Designing a minibinder against ScpB

The starting design is a helical minibinder of 66 residues that lays its third helix across a largely hydrophobic surface of its target, the SMC-Scp complex subunit ScpB from a Verrucomicrobiota bacterium. All structures and binding effects described here are predicted by computation, and none is measured in a laboratory.

Target sequence: MNLSRVIEALLFSAQKPLSVRELTEAIKRAGAEDEFSPNEFARVRESEVAAALEQLKIENIEQQRAFQVNEKAEGWQLASDPKYAQWVRQLFPAPKPARLSAPALETLAIIAYRQPITRADVEAVRGVNIDGVLQTLMERGLVKIAGRAEIPGRALLYETTQFFLDHFGLRNLDELPNVEELRTRHLPKARAPSAGDADAPESSTPATAPES

Starting binder sequence: QLSPKEQFFKEFRERGKKVKTPEEAEELKKEFVEEFKKYGGKIDPLEAFVFLLKLQQKFYNYYNIQ

Co-folded model of the target and the binder:
């Protein structure tokens, strides 16, 4: 009996990612209540399970299998190779992973560079209302509330999440091109109306609250 | 006829269409950032970042779980 095949069967049958610990415990418990089913892996160590997972991952890659073993934050999982996604996707009635629209990506980029930032300031840069896009970004876990502005009105501040970095394959925000330049410059499209007296503390707020 | 900016994005757009694996996407991302830095601010960093997000979205939005 091959340990990698036992692990493969567990991953195939699982409905969620499994940690090395979860896999090890499941393997060790086998046969505890059935004297007729000996368990040759009853004393398996977590290090052996981890090594077998890496070997299984390499084997699936080398054999160009349609499914691959991947380590996620929640544990290890067997899933179809992304290069077949165009066909696999046809089995689902509605696509779950939708691409973000260009407006959503533009809004997300502004938040990433200028965070922490209010909705009104983002709207000033975009020149349009962003309520729907912002809600989508929050529902996707890409943007979260960072707190409240320290000035009157106490508007909510938004920032990107760790999931944003993971989702887009970024190690940190410093991988962004010219982060310091973008954080300090006036964006031409959004800031042109306020250039007259650019010392304005709230110049990025396109909709001033009604005073009455 | 293409400006240096238009040639830059066109090249990486065409290369992005040929990317088939996450590893290839990561390499293309690294090249994109390195080439962008050579332009010394002649290309809008916000526009470049939006382009980078589009490129990465192609490969990081897909997952399939049995």
């Amino acid at each position: 009996m091959n340990l990698s095949r036992v692990i493969e069967a567990l991953l195939f049958s699982a409905q969620k990612p499994l940690s090395v610990r979860e896999l090890t415990e499941a393997i060790k418990r086998a046969g505890a209540e059935d004297e007729f089913s000996p368990n040759e892996f009853a004393r398996v160590r977590e290090s052996e399970v981890a090594a077998a997972l890496e070997q299984l991952k390499i084997e699936n890659i080398e054999q160009q299998r349609a499914f691959q073993v991947n380590e996620k934050a929640e544990g290890w999982q067997l899933a179809s190779d992304p290069k077949y996604a165009q066909w696999v996707r046809q089995l689902f009635p509605a696509p779950k992973p939708a691409r973000l629209s260009a407006p959503a990506l533009e809004t997300l980029a502004i938040i990433a560079y200028r965070q922490p930032i209010t909705r009104a300031d983002v709207e000033a840069v975009r020149g349009v209302n962003i309520d729907g896009v912002l809600q989508t970004l929050m529902e996707r876990g890409l943007v979260k509330i960072a707190g409240r502005a320290e000035i009157p009105g106490r508007a909510l501040l938004y920032e990107t999440t760790q999931f944003f970095l993971d989702h887009f394959g970024l190690r940190n925000l410093d991988e962004l091109p010219n982060v310091e330049e973008l954080r300090t410059r006036h964006l031409p499209k959004a800031r042109a109306p306020s250039a007259g007296d650019a010392d304005a503390p709230e110049s990025s707020t396109p909709a001033t609250a009604p005073e009455s | 006829q293409l400006s240096p900016k238009e040639q830059f994005f066109k090249e990486f757009r065409e290369r992005g269409k040929k990317v088939k694996t996450p590893e290839e996407a990561e390499e293309l991302k690294k090249e994109f950032v390195e080439e962008f830095k050579k332009y010394g601010g002649k290309i809008d960093p916000l526009e470049a970042f939006v382009f980078l997000l589009k490129l990465q979205q192609k490969f990081y939005n897909y997952y399939n779980i049995q």

Along binder helix 3, Leu46 and Phe49 sit against the target's Ala109 and Tyr113, while Leu53 meets its Leu105, Phe164 and Phe168. The binder's Gln56 and Gln57 hydrogen bond to the target backbone. From helix 2, Phe36 rests on target Pro177 and Lys29 forms a salt bridge with target Glu175. In the loop between these helices, Asp44 pairs with target Arg185. Throughout, positions up to 66 belong to the binder, and higher numbers to the target.

1. L53Q and Q56M together greatly reduce predicted binding. Leu53 lies among three hydrophobic target side chains, and Gln56 bonds to the backbone of Phe168. The variant cannot be placed reliably, so its contacts are unknown, but burying a polar amide at position 53 is a likely cost.

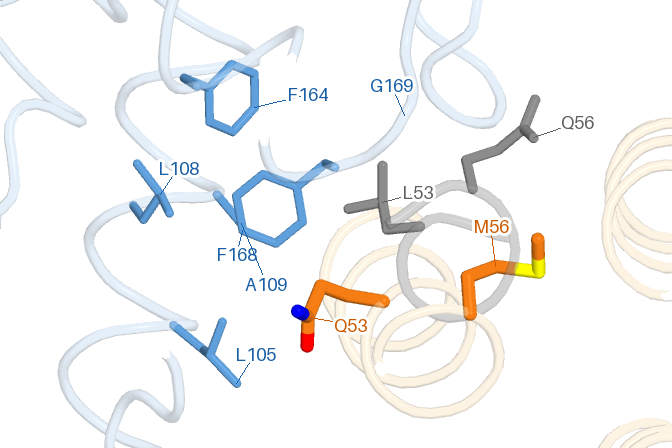
L53Q and Q56M near target Leu105, Phe164 and Phe168, with old side chains in gray, new ones in orange and target residues in blue. Only one of the repeated predictions is pictured each time, with dashes for its possible hydrogen bonds; the description keeps to bonds found in a majority of the models.

2. With L53M, Q57E and I65G, predicted binding is reduced. No dependable binding mode emerges. Methionine keeps position 53 hydrophobic but alters its shape, glutamate puts a charge where Gln57 bonds to the Leu100 backbone, and glycine removes the side chain that meets target Gln77. Any of these could contribute.

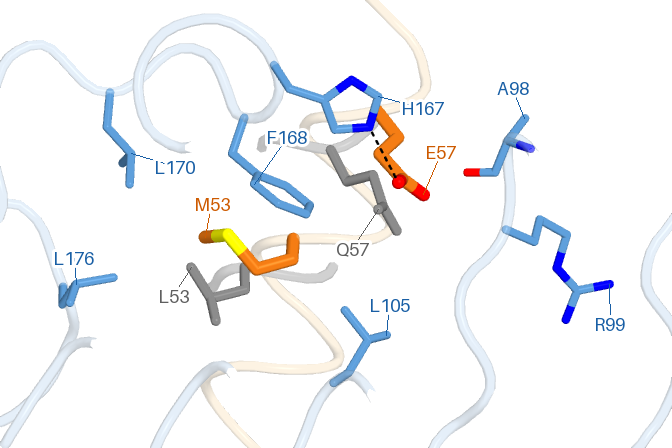
Q57E and L53M beside target Arg99, Leu105 and Phe168.

3. The pair F36S and N64V reduces predicted binding. Phe36 normally covers target Pro177 and Asn178, and Asn64 touches Val88. The variant's placement is uncertain, though a small polar serine is probably a poor substitute for an aromatic ring lying against proline.

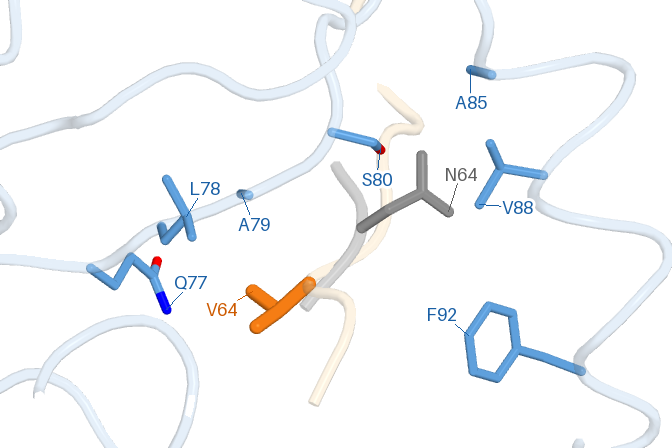
N64V with target Ala85, Val88 and Phe92.

4. L46Q and V50P leave predicted binding sharply reduced, with no convincing pose. The original side chains cover the target helix that runs through Leu105, Ala109 and Tyr113. Glutamine brings polarity to this greasy surface, and proline, lacking a backbone amide hydrogen, may distort binder helix 3. The starting design remains the best design so far.

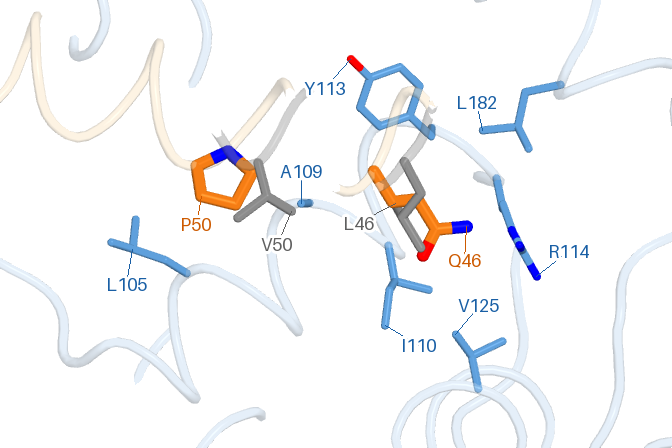
L46Q and V50P against target Leu105, Ala109, Ile110 and Tyr113.

5. With K54D and Q56M, predicted binding is greatly improved. Asp54 touches target Leu105 as the lysine did. Met56 gives up a backbone hydrogen bond but stays against Phe168. Elsewhere, Leu53 gains Ala109 and Leu46 loses Leu182. Methionine may suit the aromatic ring better, and an acid may be more welcome than lysine near target Arg99, but the trial cannot separate the two. Both changes are carried forward.

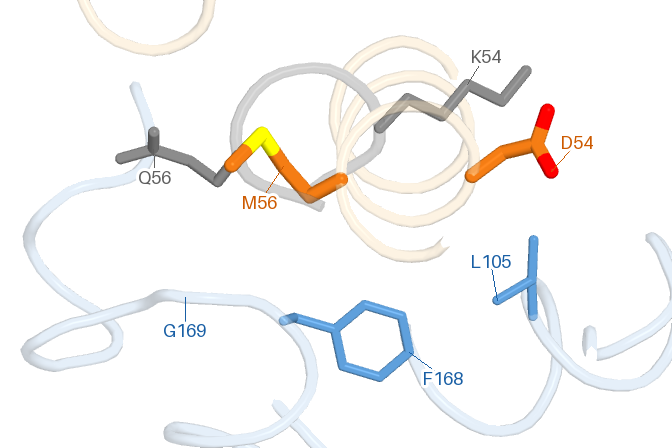
K54D and Q56M next to target Leu105, Phe168 and Gly169.

6. Adding D44E and I65K reduces predicted binding relative to the new best design so far. Glu44 keeps the salt bridge to target Arg185, while Lys65 loses only the glancing contact that isoleucine makes with Phe92. These small differences do not explain the result.

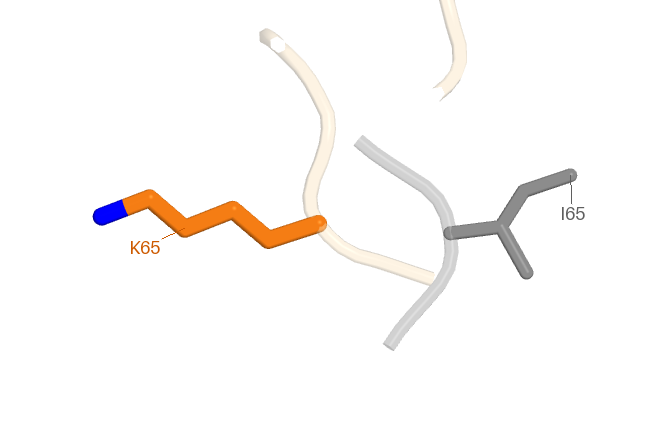
I65K, with the old binder laid onto the new pose and no target residue near enough to draw.

7. V33A with L53V greatly reduces predicted binding, and the binder finds no reliable position. Val33 lies on target Pro177, and Leu53 reaches Ala109, Phe164 and Phe168. Both replacements are shorter and may leave gaps, and valine is also less suited to a helix than leucine.

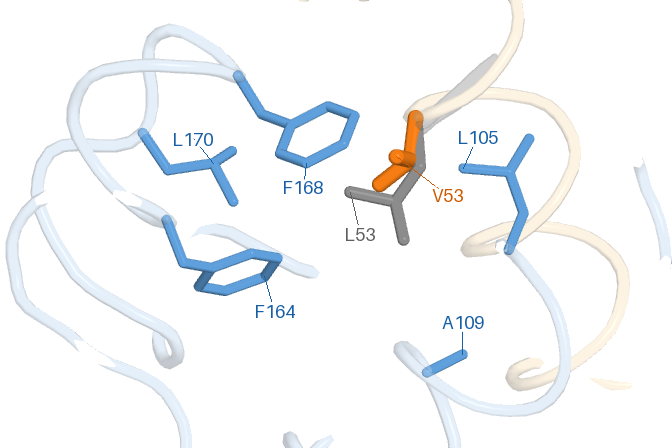
L53V laid onto the earlier design's pose, among target Ala109, Phe164 and Phe168.

8. When D44Y, P45F and N64I are combined, predicted binding is strongly reduced. Tyr44 forfeits the Arg185 salt bridge, Phe45 keeps proline's partners, and Ile64 meets target Phe92. The binder also shifts, breaking the hydrogen bond from Lys29 to the Gly169 backbone and parting Leu46 from Tyr113. The added hydrophobic bulk apparently fails to repay these losses.

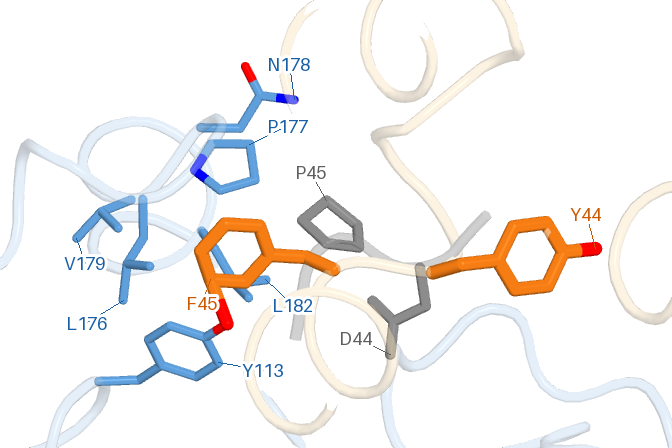
P45F and D44Y near target Asn178 and Leu182, with the old binder laid onto the new pose.

9. F49E and D54F greatly reduce predicted binding. The variant has no trustworthy pose, but Phe49 normally sits among target Ala109, Ala112, Tyr113 and Leu176, where a carboxylate would probably be costly to bury. Replacing Asp54 with a large ring beside Leu105 may add to the harm.

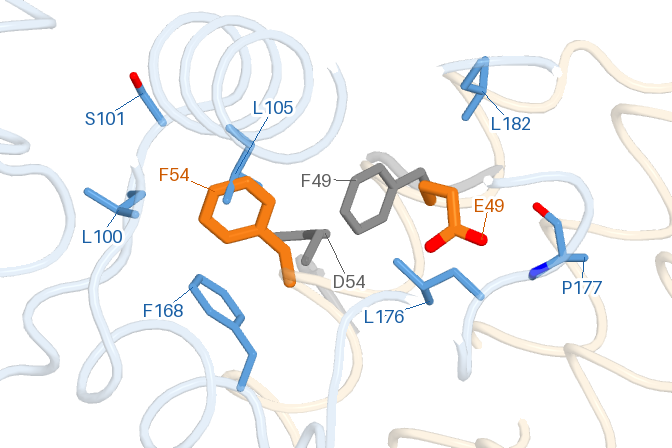
F49E and D54F laid onto the earlier design's pose, near target Leu105, Leu176 and Pro177.

10. After V33L, K58G and Y62K, predicted binding is essentially unchanged. Leu33 still lies on target Pro177, and position 58 still only grazes Arg99. Lys62 loses tyrosine's packing against Arg89 but hydrogen bonds to it through the backbone, and the backbone of Asp54 gains a bond to Arg99. The effects may be small or may cancel, and the changes are not kept.

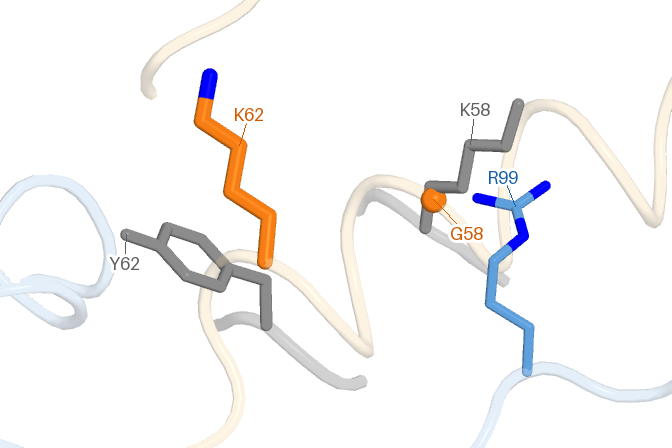
Y62K and K58G with target Arg99, the old binder laid onto the new pose.

11. Combining F36M, V50K and Q57N leaves predicted binding much reduced and the pose unresolved. Methionine removes the ring on target Pro177, and lysine places a charge by Leu105, albeit with Glu106 nearby. Asparagine may be too short to reach the Leu100 backbone as Gln57 does.

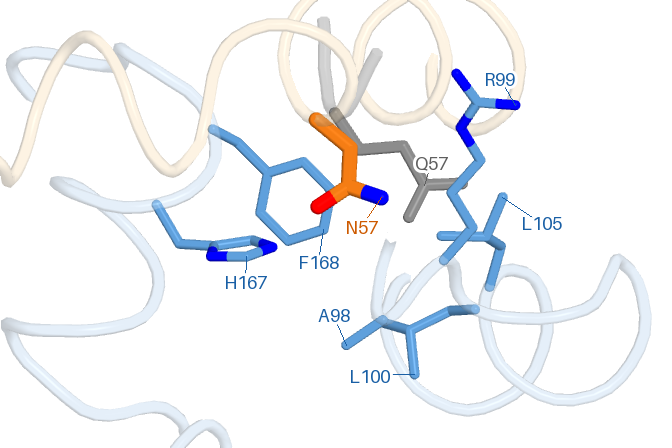
Q57N laid onto the earlier design's pose, beside target Arg99, Leu100 and Phe168.

12. With K20R and L53A, predicted binding is greatly reduced, and no clear complex is modelled. Lys20 bonds to target Arg89 through its backbone, which arginine could also do. The likelier cause is alanine, which cannot fill the space that leucine occupies against Phe164 and Phe168.

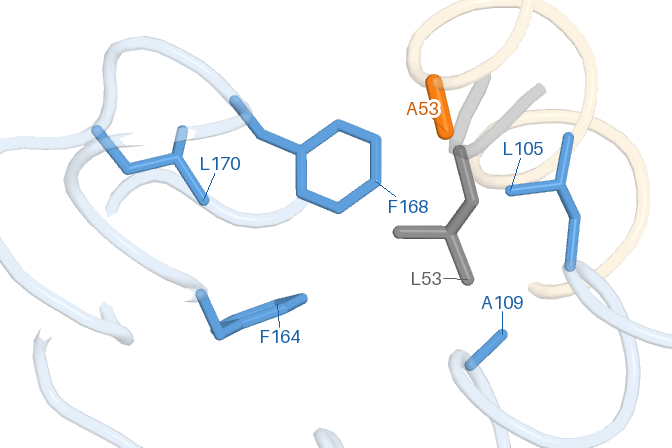
L53A facing target Ala109, Phe164 and Phe168.

13. E26I and L53V sharply reduce predicted binding, again without a reliable pose. Removing Glu26 should ease its repulsion with target Glu175, yet any such benefit is overwhelmed. Valine at position 53 has now fared badly with two different partners, which suggests that being hydrophobic is not enough there.

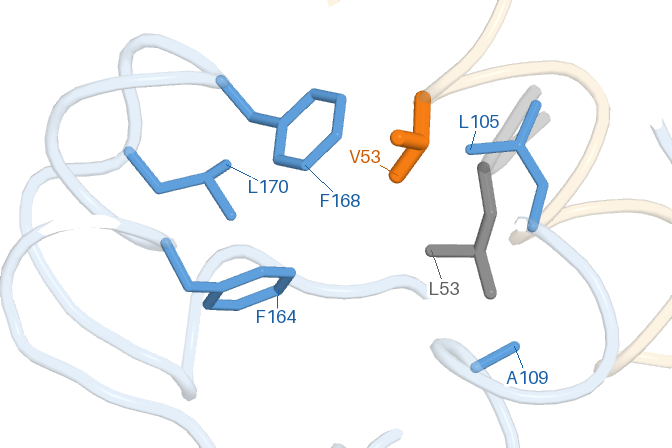
L53V with target Leu105, Ala109, Phe164 and Phe168.

14. P45H paired with L53K greatly reduces predicted binding. Pro45 normally touches target Asn178 and Leu182 from the start of helix 3. The new contacts cannot be assigned, but histidine may disturb that fit, and lysine would carry a charge into the nonpolar site around Leu53.

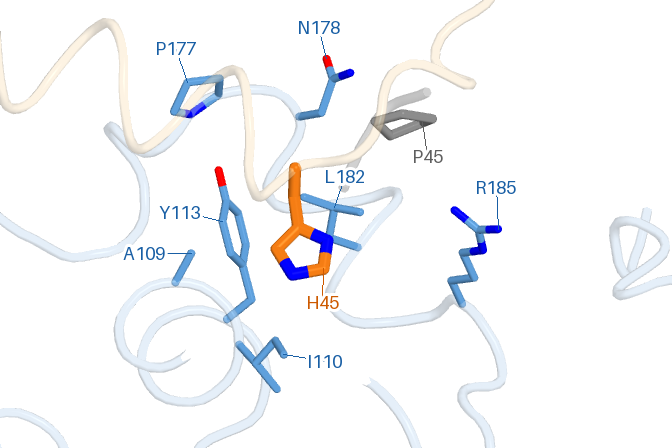
P45H near target Asn178, Leu182 and Arg185.

15. Under F49V and Q57Y, predicted binding is reduced. Val49 keeps target Ala109 and Tyr113 and picks up Pro177, but no longer reaches Ala112 or Leu176. Tyr57 stays on Phe168, loses Arg99, and bonds to the backbone of Ala98 instead of Leu100. An underfilled site at 49, the relocated bond, or both may be responsible.

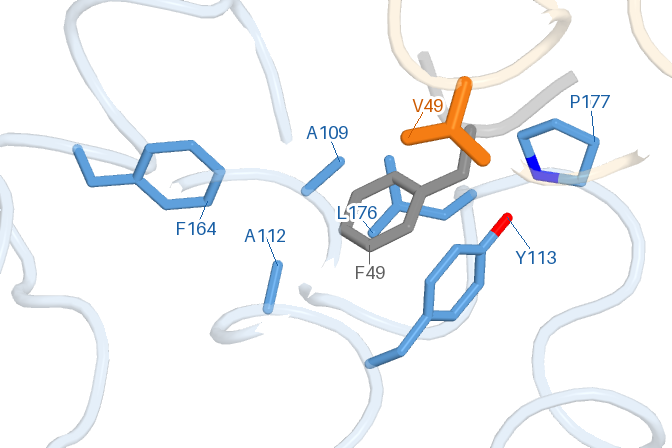
F49V among target Ala109, Ala112, Tyr113 and Leu176.

16. The changes E26F, Y60F and Y62F reduce predicted binding. Phe26 replaces the repulsion at target Glu175 with a contact to Gly169, and position 60 moves from Gly169 to His167 and Phe168. However, Phe62 loses tyrosine's hydrogen bond and packing with Arg89, and Leu46 leaves Tyr113. These losses may outweigh the gains.

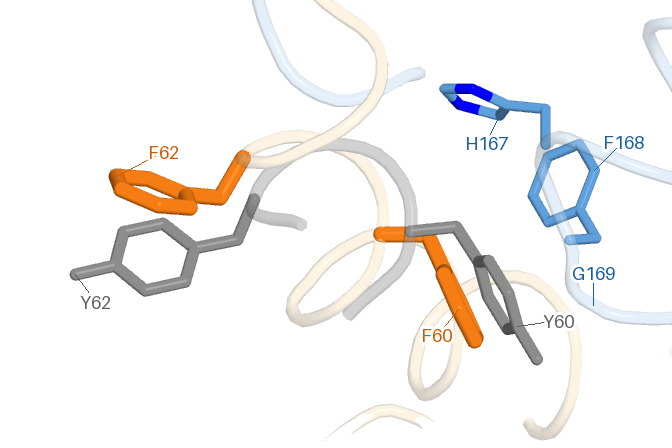
Y60F and Y62F with target His167, Phe168 and Gly169, the old binder laid onto the new pose.

17. K58G together with N61Y improves predicted binding. Tyr61 trades asparagine's hydrogen bond to target His167 for packing against Lys96 and Pro97. Where Lys58 only brushes Arg99, Gly58 forms a backbone hydrogen bond to Lys96, and the Asp54 backbone gains one to Arg99. K58G also appears in the neutral trial 10, which hints that the tyrosine or the pairing matters, though neither change is isolated. Both join the best design so far.

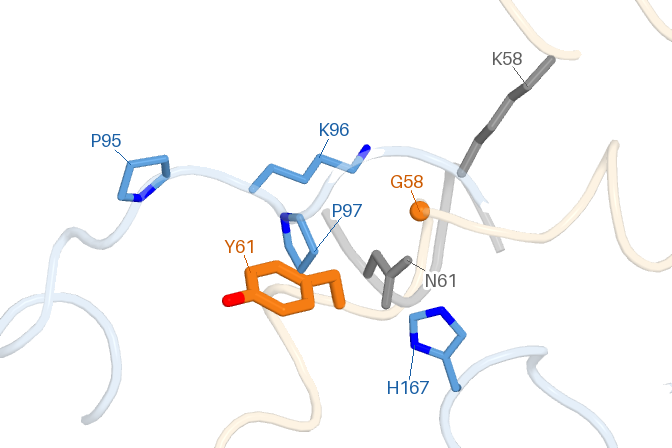
N61Y and K58G by target Lys96, Pro97 and His167, with the old binder laid onto the new pose.

18. With L46F, F49W and Y62F, predicted binding is improved. Phe46 reaches target Glu106, Ala109 and Ile110 as well as Tyr113. Trp49 keeps phenylalanine's partners, adds Pro177, Val179 and Leu182, and hydrogen bonds to the Pro177 backbone, as its ring NH allows. Phe62 loses Arg89 and Lys96 and only skims Pro82. The binder shifts, bringing Val33 onto Pro177 and Leu52 onto Leu176, while Tyr60 leaves Phe168 and Gly169 to replace Tyr61 on Pro97. Fuller packing by the larger rings plausibly explains the gain, although no change is tested alone. All three are kept.

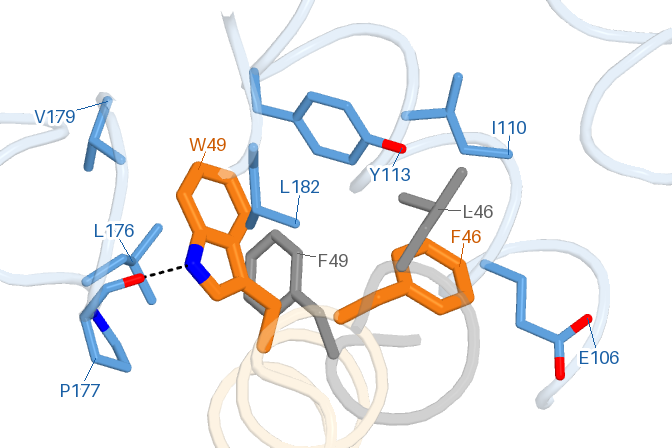
F49W and L46F against target Ile110, Tyr113, Pro177 and Leu182.

The best design overall comes from trial 18 and carries L46F, F49W, K54D, Q56M, K58G, N61Y and Y62F. Its interface is modelled with confidence, and its predicted binding is greatly improved over the start.

Final binder sequence: QLSPKEQFFKEFRERGKKVKTPEEAEELKKEFVEEFKKYGGKIDPFEAWVFLLDLMQGFYYFYNIQ

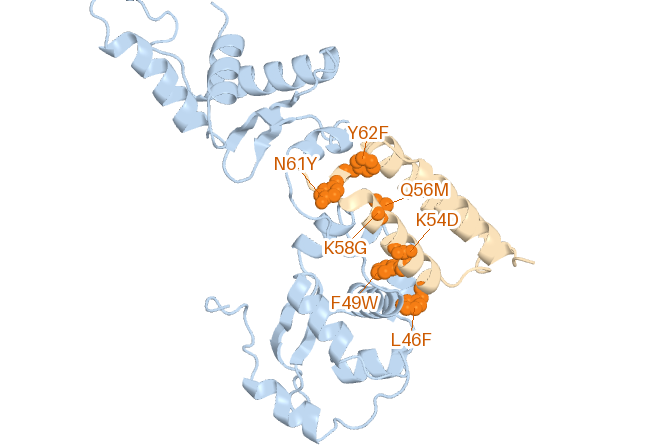
The whole final complex, with the target in pale blue, the binder in pale orange and side chains that differ from the start as orange spheres.

Against this target, the predictions favor a well-filled hydrophobic face on binder helix 3, although the changes come in groups and each preference is an inference. Large aromatics suit positions 46 and 49, around target Ala109 and Tyr113, with tryptophan at 49 also able to bond to the backbone. Position 53 favors leucine against Phe164 and Phe168, since every variant that replaces it has reduced predicted binding. Methionine at 56 fits alongside Phe168.

Around this core, the favored design keeps Gln57 bonded to the Leu100 backbone, Phe36 on Pro177, and glycine at 58 with tyrosine at 61 beside the target's Lys96 loop. Its salt bridges run from binder Lys29 to Glu175, Asp44 to Arg185 and Asp54 to Arg99. The predictions argue against polar or charged side chains at 46, 49, 50 and 53, smaller ones at 36, 49 and 53, substitutions for Gln57, and proline in the body of helix 3.